The target is the chromosomal replication initiator DnaA C-terminal domain-containing protein, or possibly one domain of it: MKIEHIKDLIEEKTKLKLQTDSRLQHLVYTRAVLFTLCKKYTTSTLYEIGKLVGRDHASVLHGIKLYNQVIQRYDDRYKDLYNEIEFKIRVHLKLSLKHKDIKYYKHKYGKILVEHRQLLRKYRNLQKKTND

The starting binder is a nanobody, numbered sequentially along its chain: QVQLVESGGGLVQPRGSLRLSCAASGFTEDIYQSSWYRQAPGKEREMVSTINLIVDLENYSDSVKGRFTISRDNAKNTVYLHMNSLKPEDTAVYYCNAFGGDDDPWGQGTQVTVSS

Structure prediction before any mutation:
Amino acid sequence: MKIEHIKDLIEEKTKLKLQTDSRLQHLVYTRAVLFTLCKKYTTSTLYEIGKLVGRDHASVLHGIKLYNQVIQRYDDRYKDLYNEIEFKIRVHLKLSLKHKDIKYYKHKYGKILVEHRQLLRKYRNLQKKTND
Amino acid sequence: QVQLVESGGGLVQPRGSLRLSCAASGFTEDIYQSSWYRQAPGKEREMVSTINLIVDLENYSDSVKGRFTISRDNAKNTVYLHMNSLKPEDTAVYYCNAFGGDDDPWGQGTQVTVSS
Repeated sequence: MKIEHIKDLIEEKTKLKLQTDSRLQHLVYTRAVLFTLCKKYTTSTLYEIGKLVGRDHASVLHGIKLYNQVIQRYDDRYKDLYNEIEFKIRVHLKLSLKHKDIKYYKHKYGKILVEHRQLLRKYRNLQKKTND
Repeated sequence: QVQLVESGGGLVQPRGSLRLSCAASGFTEDIYQSSWYRQAPGKEREMVSTINLIVDLENYSDSVKGRFTISRDNAKNTVYLHMNSLKPEDTAVYYCNAFGGDDDPWGQGTQVTVSS
């Protein structure tokens, strides 16, 4: 999957045009989702990813850090966007579903998946502590 | 925090071979992408090769495709660049880079010189 295809998926879902000079938070946050998914699922450089939206490599790196350190933890709207697009990418690439993809199935299968997701988060946090 | 140390550079004759190593230490479990870059005098740093462990893909710049191979030994937390059919144009400082989302560490670089 190419980075242009990931951009198209996000723009179709959000109805936004991401190549703009605007620094409004919803555009900054949506571009951060784009950058993070592009770096995770392709071999494209930060320079190539930045060209998608007219940004330099430092802005792309900043956006990825912003997503991982702030947006993912505190803004479910953009975490949900990320997870929906990630699911589409993984289906396209024929990759196995991860526990992160449970959000997609939540709409179909209710409370059991929500409890499963919460347990997996606790487990991952415990593993990080024990590895320290 | 992840620390990267490159090794294996040196002086080599044209059409020779070298293997560069990039050893990672620290919290390496989140690393999903490793890359080799190079910078020749007077030029910008350029990507040479990338390996993405999530999608099991490798990429190479056109200038090294067919001559260089990237590989990873997960048990040693080490990424290699196998360089064959070396040319004077490959002379540069080679840097490794790792990516895991929260950190984008770079090594100090290792000099590769291909005699003309």

Every structure and binding effect described here is a computational prediction, not a measurement.

Does a mutant with Q to N at position 33 bind the target more tightly than the starting nanobody? No, less tightly, the prediction says. In CDR1, Q33 hydrogen bonds to the backbone of the target's K39 and T42 and makes a further hydrogen bond to K39. Asparagine offers the same amide on a shorter stalk, and it keeps the backbone bonds but loses the further one. The binder's F99 picks up contact with the target's L46, apparently too little to compensate. The starting design remains the parent sequence, on which the next mutant is built.

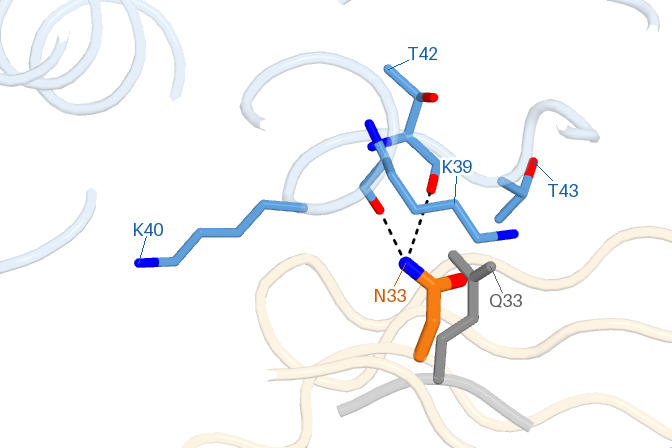
Q to N at position 33, with the old side chain in gray, the new one in orange and the target's K39, K40, T42 and T43 in blue. These views use one predicted model apiece and draw its polar contacts as dashes; a bond that most other predictions lack is treated as absent in the text.

Does Y to W at position 32 give a tighter hold on the target? Seemingly yes, going by the model. Y32, also in CDR1, rests against the target's K40, while tryptophan spreads across T36, K39 and K40. Lysine has a long hydrocarbon stem beneath its charge, and a broader ring probably covers these stems better. Elsewhere, the binder's M47 and I54 lose touch with the target's T45 and K40, respectively, and the backbone of G101 gives up a hydrogen bond to the target's N68. Despite those losses, W32 joins the parent sequence.

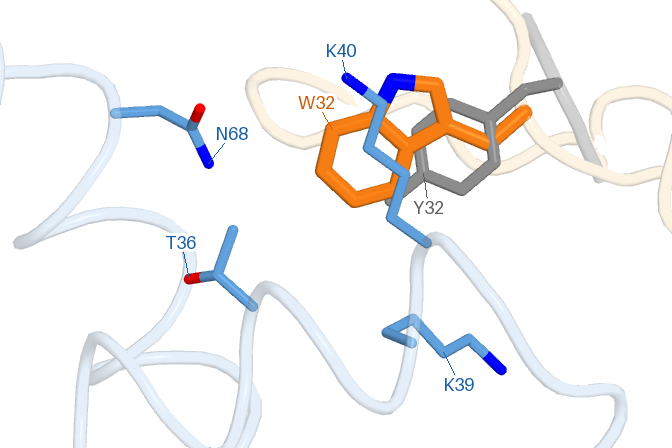
Y to W at position 32, with the target's T36, K39, K40 and N68.

What would you expect from E to L at position 58? Expect stronger binding, probably. This CDR2 residue only grazes the target's T43, whether it is a charged glutamate or a nonpolar leucine, so the contacts don't explain the gain. L58 is carried forward.

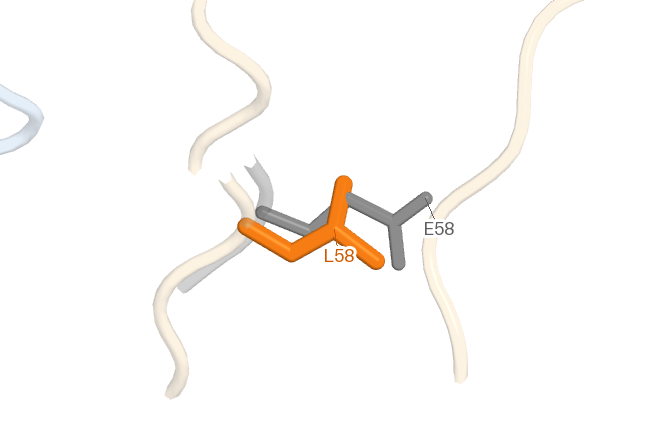
E to L at position 58, with no target residue close enough to be drawn.

Would you call the mutant with G to P at position 101 a stronger or weaker binder? Stronger, as predicted. G101 in CDR3 merely skims the target's I64, K65 and N68, whereas proline settles against N68. The binder's D104 also gains a salt bridge to the target's K65, though W32 slips off K39. Glycine is very flexible and proline is rigid, so the mutation may steady the loop in a useful shape while adding contact surface. The parent sequence now carries W32, L58 and P101.

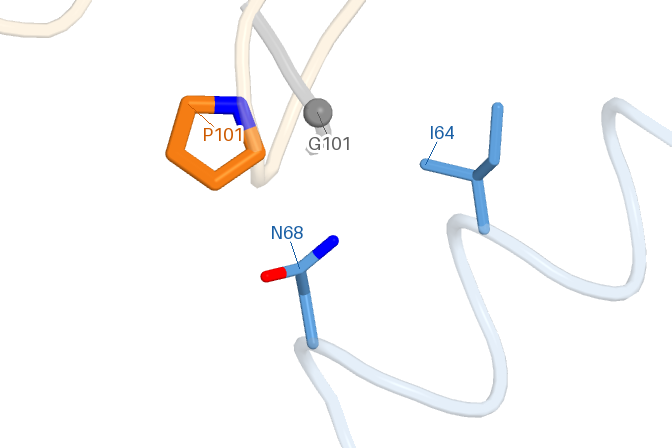
G to P at position 101, with the target's I64 and N68.

Is binding preserved when Q to N at position 33 is made in this parent sequence? No, it is predicted to be greatly reduced. Q33 still has its hydrogen bonds to the target's K39 and T42, but the mutant cannot be placed reliably on the target, so there are no new contacts to compare. The shorter reach may again be the trouble. Q33 stays.

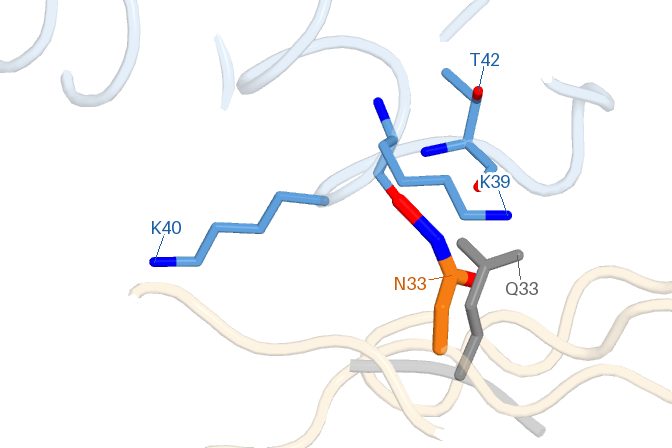
Q to N at position 33, with the target's K39, K40 and T42.

Is D to E at position 104 harmful or helpful? Harmful to predicted binding, apparently. D104 in CDR3 forms the salt bridge with the target's K65. Glutamate has the same charge, yet it loses that pairing and just brushes the target's L61, which suggests that the extra carbon puts the charge in the wrong place. The binder's N52 gains contact with the target's T42, but the mutation is dropped.

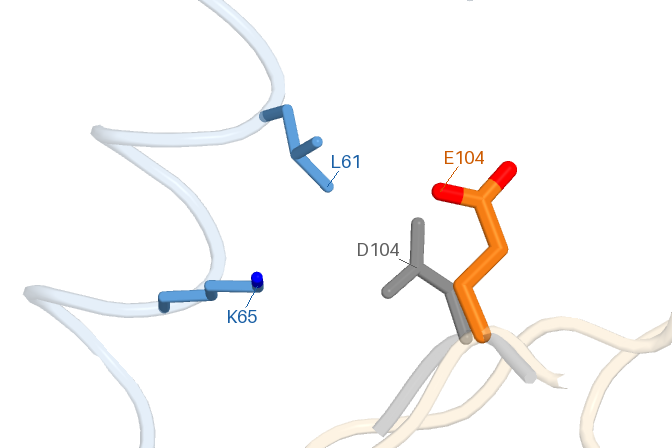
D to E at position 104, with the target's L61 and K65.

Does F to Q at position 99 make the nanobody bind more tightly than the parent sequence? No, far less tightly in the model. F99 in CDR3 nestles among the target's K39, L46, L61 and I64, a largely greasy patch on its helices. Polar glutamine keeps only a faint contact with K39, and the binder's Q33 loses part of its hold on that lysine.

The loop finds other partners: the G100 backbone hydrogen bonds to the target's K39, D103 pairs with K65, and D104 switches from K65 to K39. These polar links seem a poor substitute for a buried ring, and F99 stays.

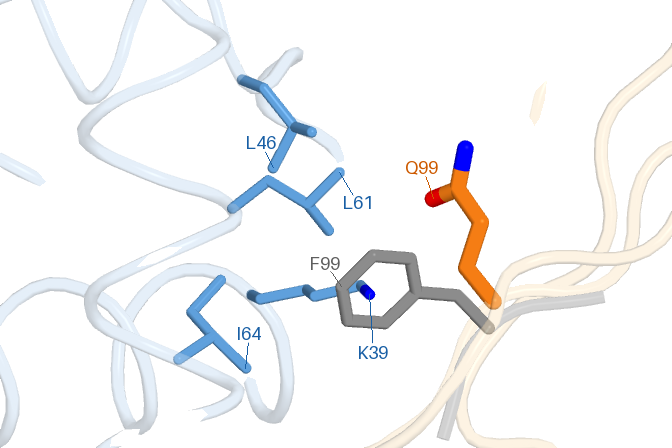
F to Q at position 99, with the target's K39, L46, L61 and I64.

Does the hold tighten with N to Q at position 59, F to L at position 99 and P to Y at position 101 together? Seemingly not; the predicted grip loosens sharply. In the parent sequence, N59 in CDR2 lies against the target's T43, F99 fills the greasy patch and P101 meets N68. The mutant has no trustworthy modelled position on the target. With three contacting residues changed at once, the blame cannot be assigned, and none of the mutations is kept.

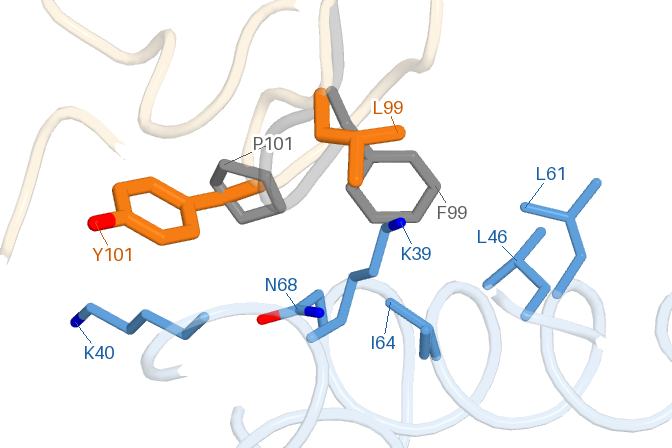
P to Y at position 101 and F to L at position 99, laid onto the parent sequence's pose, with the target's K39, K40, L46, L61, I64 and N68.

What should you expect from combining L to Q at position 57, L to M at position 58 and D to N at position 104? Expect roughly unchanged binding. The two CDR2 positions are on the fringe of the target's T43 before and after. Uncharged N104 gives up the salt bridge to the target's K65 and sits lightly beside L61. That bridge may therefore be dispensable, although the other mutations could be masking its loss. The parent sequence is unchanged.

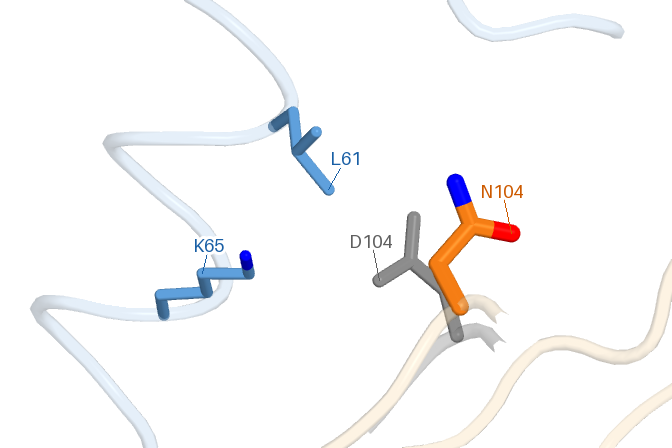
D to N at position 104, with the target's L61 and K65.

Would F to M at position 99 make a stronger or weaker binder? Much weaker, by prediction. Methionine is nonpolar and still reaches the target's K39, L61 and I64, but it misses L46. The binder's W32 gains contact with I64, yet that does not make up the difference. Being greasy seems insufficient here, as a slim, flexible chain probably cannot fill the space the way a flat ring does. F99 is retained.

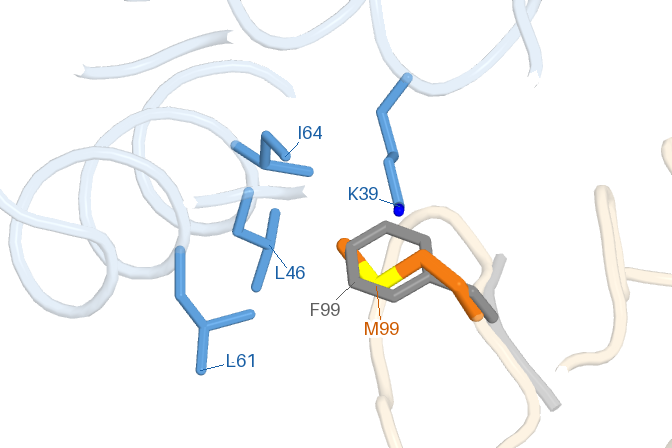
F to M at position 99, with the target's K39, L46, L61 and I64.

Does binding survive N to V at position 59? No, the computed binding falls steeply. Valine touches the target's T43 just as asparagine does, but the binder's framework residue M47 loses the target's T45, and its CDR2 residue T50 loses T43. Valine branches close to the backbone and may nudge this target loop away from its other partners. N59 stays.

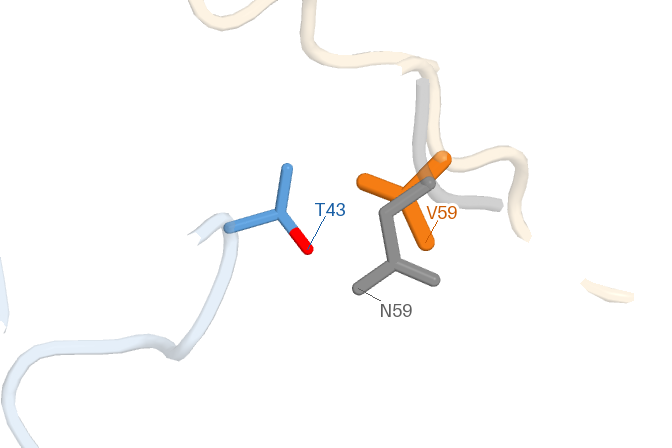
N to V at position 59, with the target's T43.

Is it harmful or helpful to combine N to V at position 59, F to Y at position 99 and D to N at position 102? Very harmful, apparently, in the model. The binder's M47 and T50 lose the same contacts as with V59 alone. Y99 reaches the target's K39 and L61 but not L46 or I64, perhaps because its hydroxyl suits that patch poorly, and the binder's Q33 no longer leans on K39. Position 102 in CDR3 remains at the edge of the target's N68 and Q69. Since V59 is costly by itself, the cost of tyrosine is uncertain. All three mutations are discarded.

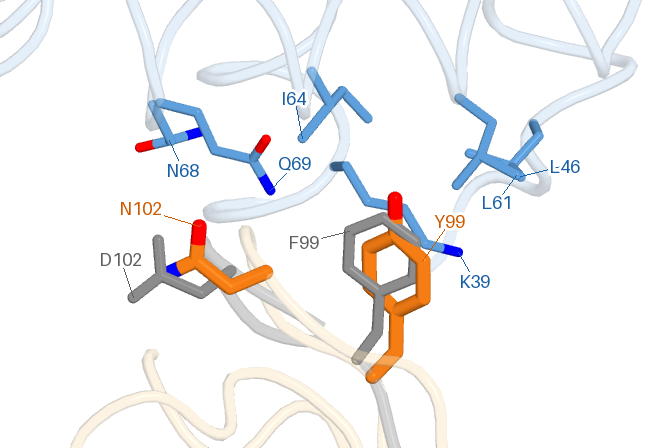
F to Y at position 99 and D to N at position 102, with the target's K39, L46, L61, I64, N68 and Q69.

Does the mutant with N to K at position 52 bind more tightly than the parent sequence? No, it is predicted to bind far less tightly. N52 in CDR2 hydrogen bonds to the backbone of the target's K40 and T42, where a helix gives way to a loop. With lysine, the model finds no convincing arrangement of the complex. A long, positive side chain is plausibly a poor replacement for a compact amide, especially beside the target's own lysines. N52 stays.

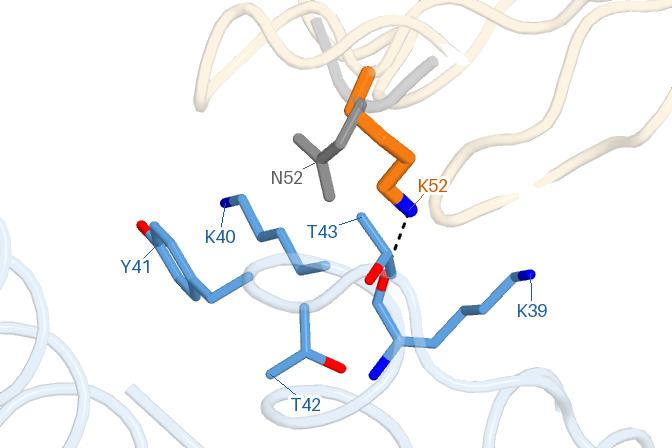
N to K at position 52, with the target's K39, K40, Y41, T42 and T43.

Does W to F at position 32 hold the target more firmly? Seemingly not; the modelled grip loosens a great deal. In this parent sequence, W32 touches the target's T36 and K40, while phenylalanine touches K39 and K40. Like the original tyrosine, it fails to reach T36, which supports the idea that tryptophan's larger ring matters. W32 stays.

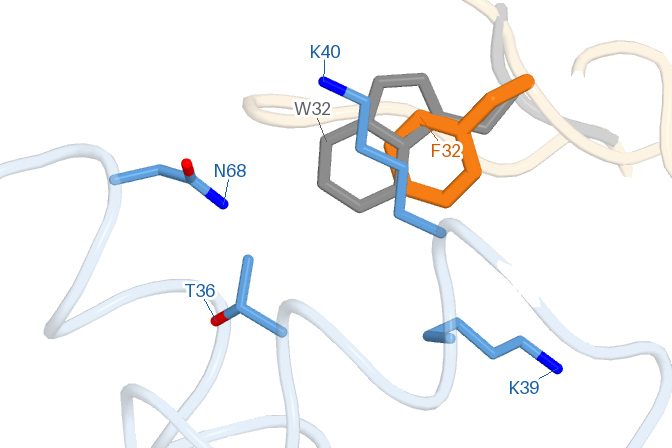
W to F at position 32, with the target's T36, K39, K40 and N68.

What would you expect from Q to N at position 33, S to M at position 34 and D to S at position 102 together? Expect stronger binding, probably. Of glutamine's hydrogen bonds, N33 keeps only the link to the backbone of the target's K39. Position 34 in CDR1 has no lasting target contact either way, and S102 only grazes Q69, where aspartate grazed N68 and Q69. Elsewhere, the binder's W32 regains the target's K39, N52 closes against T42, and D104 loses its salt bridge.

N33 alone fares badly in this same parent sequence, so one or both of its companions presumably change the balance, though the contacts don't show how. All three mutations are carried forward.

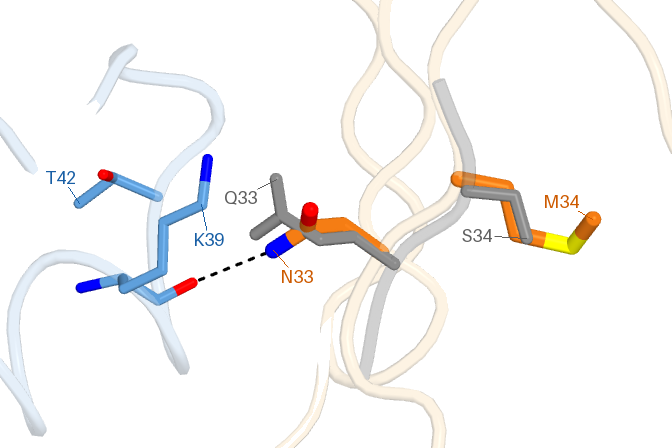
Q to N at position 33 and S to M at position 34, with the target's K39 and T42.

Would you call the result of N to S at position 33, N to M at position 52 and F to L at position 99 a stronger or weaker binder? Far weaker, according to the prediction. The mutations replace both asparagines that bond to the target's backbone around K39, K40 and T42, along with the ring in the greasy patch. No dependable complex emerges, so their effects cannot be separated, and the parent sequence stands.

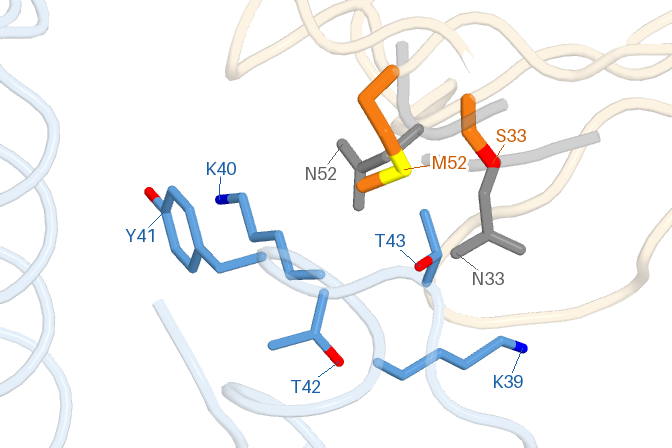
N to M at position 52 and N to S at position 33, with the target's K39, K40, Y41, T42 and T43.

The best design overall carries W32, N33, M34, L58, P101 and S102. It is predicted to bind far better than the starting nanobody, through a confidently modelled interface: QVQLVESGGGLVQPRGSLRLSCAASGFTEDIWNMSWYRQAPGKEREMVSTINLIVDLLNYSDSVKGRFTISRDNAKNTVYLHMNSLKPEDTAVYYCNAFGPSDDPWGQGTQVTVSS

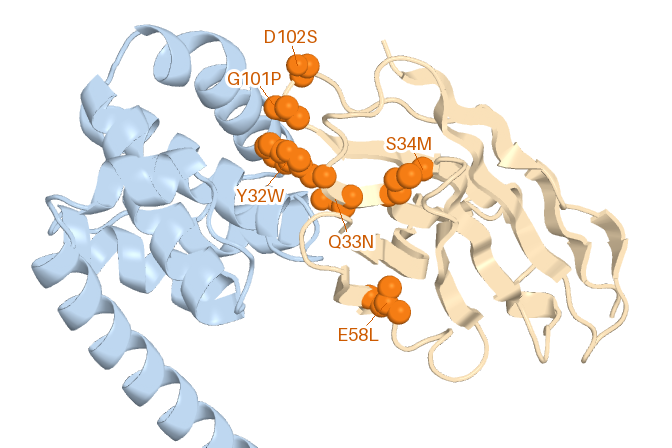
The whole final complex, with the target in pale blue, the binder in pale orange and the side chains that differ from the start as orange spheres.

For this target, the predictions favor a binder with two aromatic anchors: tryptophan at position 32 across the target's T36, K39 and K40, and phenylalanine at position 99 among K39, L46, L61 and I64. They also favor amides that can bond to the target's backbone, namely asparagine at position 52 and either glutamine at position 33 or, in the company of M34 and S102, asparagine. Around this core, the binder's N59 and T50 meet the target's T43, M47 meets T45, I54 and V55 cover Y41, and a rigid P101 rests on N68. Leucine is preferred to glutamate at position 58 for unclear reasons, and the salt bridge to the target's K65 appears optional.

The changes to avoid, by the same predictions, are a smaller ring at position 32, a polar or flexible replacement for F99, lysine at position 52, valine at position 59, glutamate at position 104, and shortening Q33 on its own.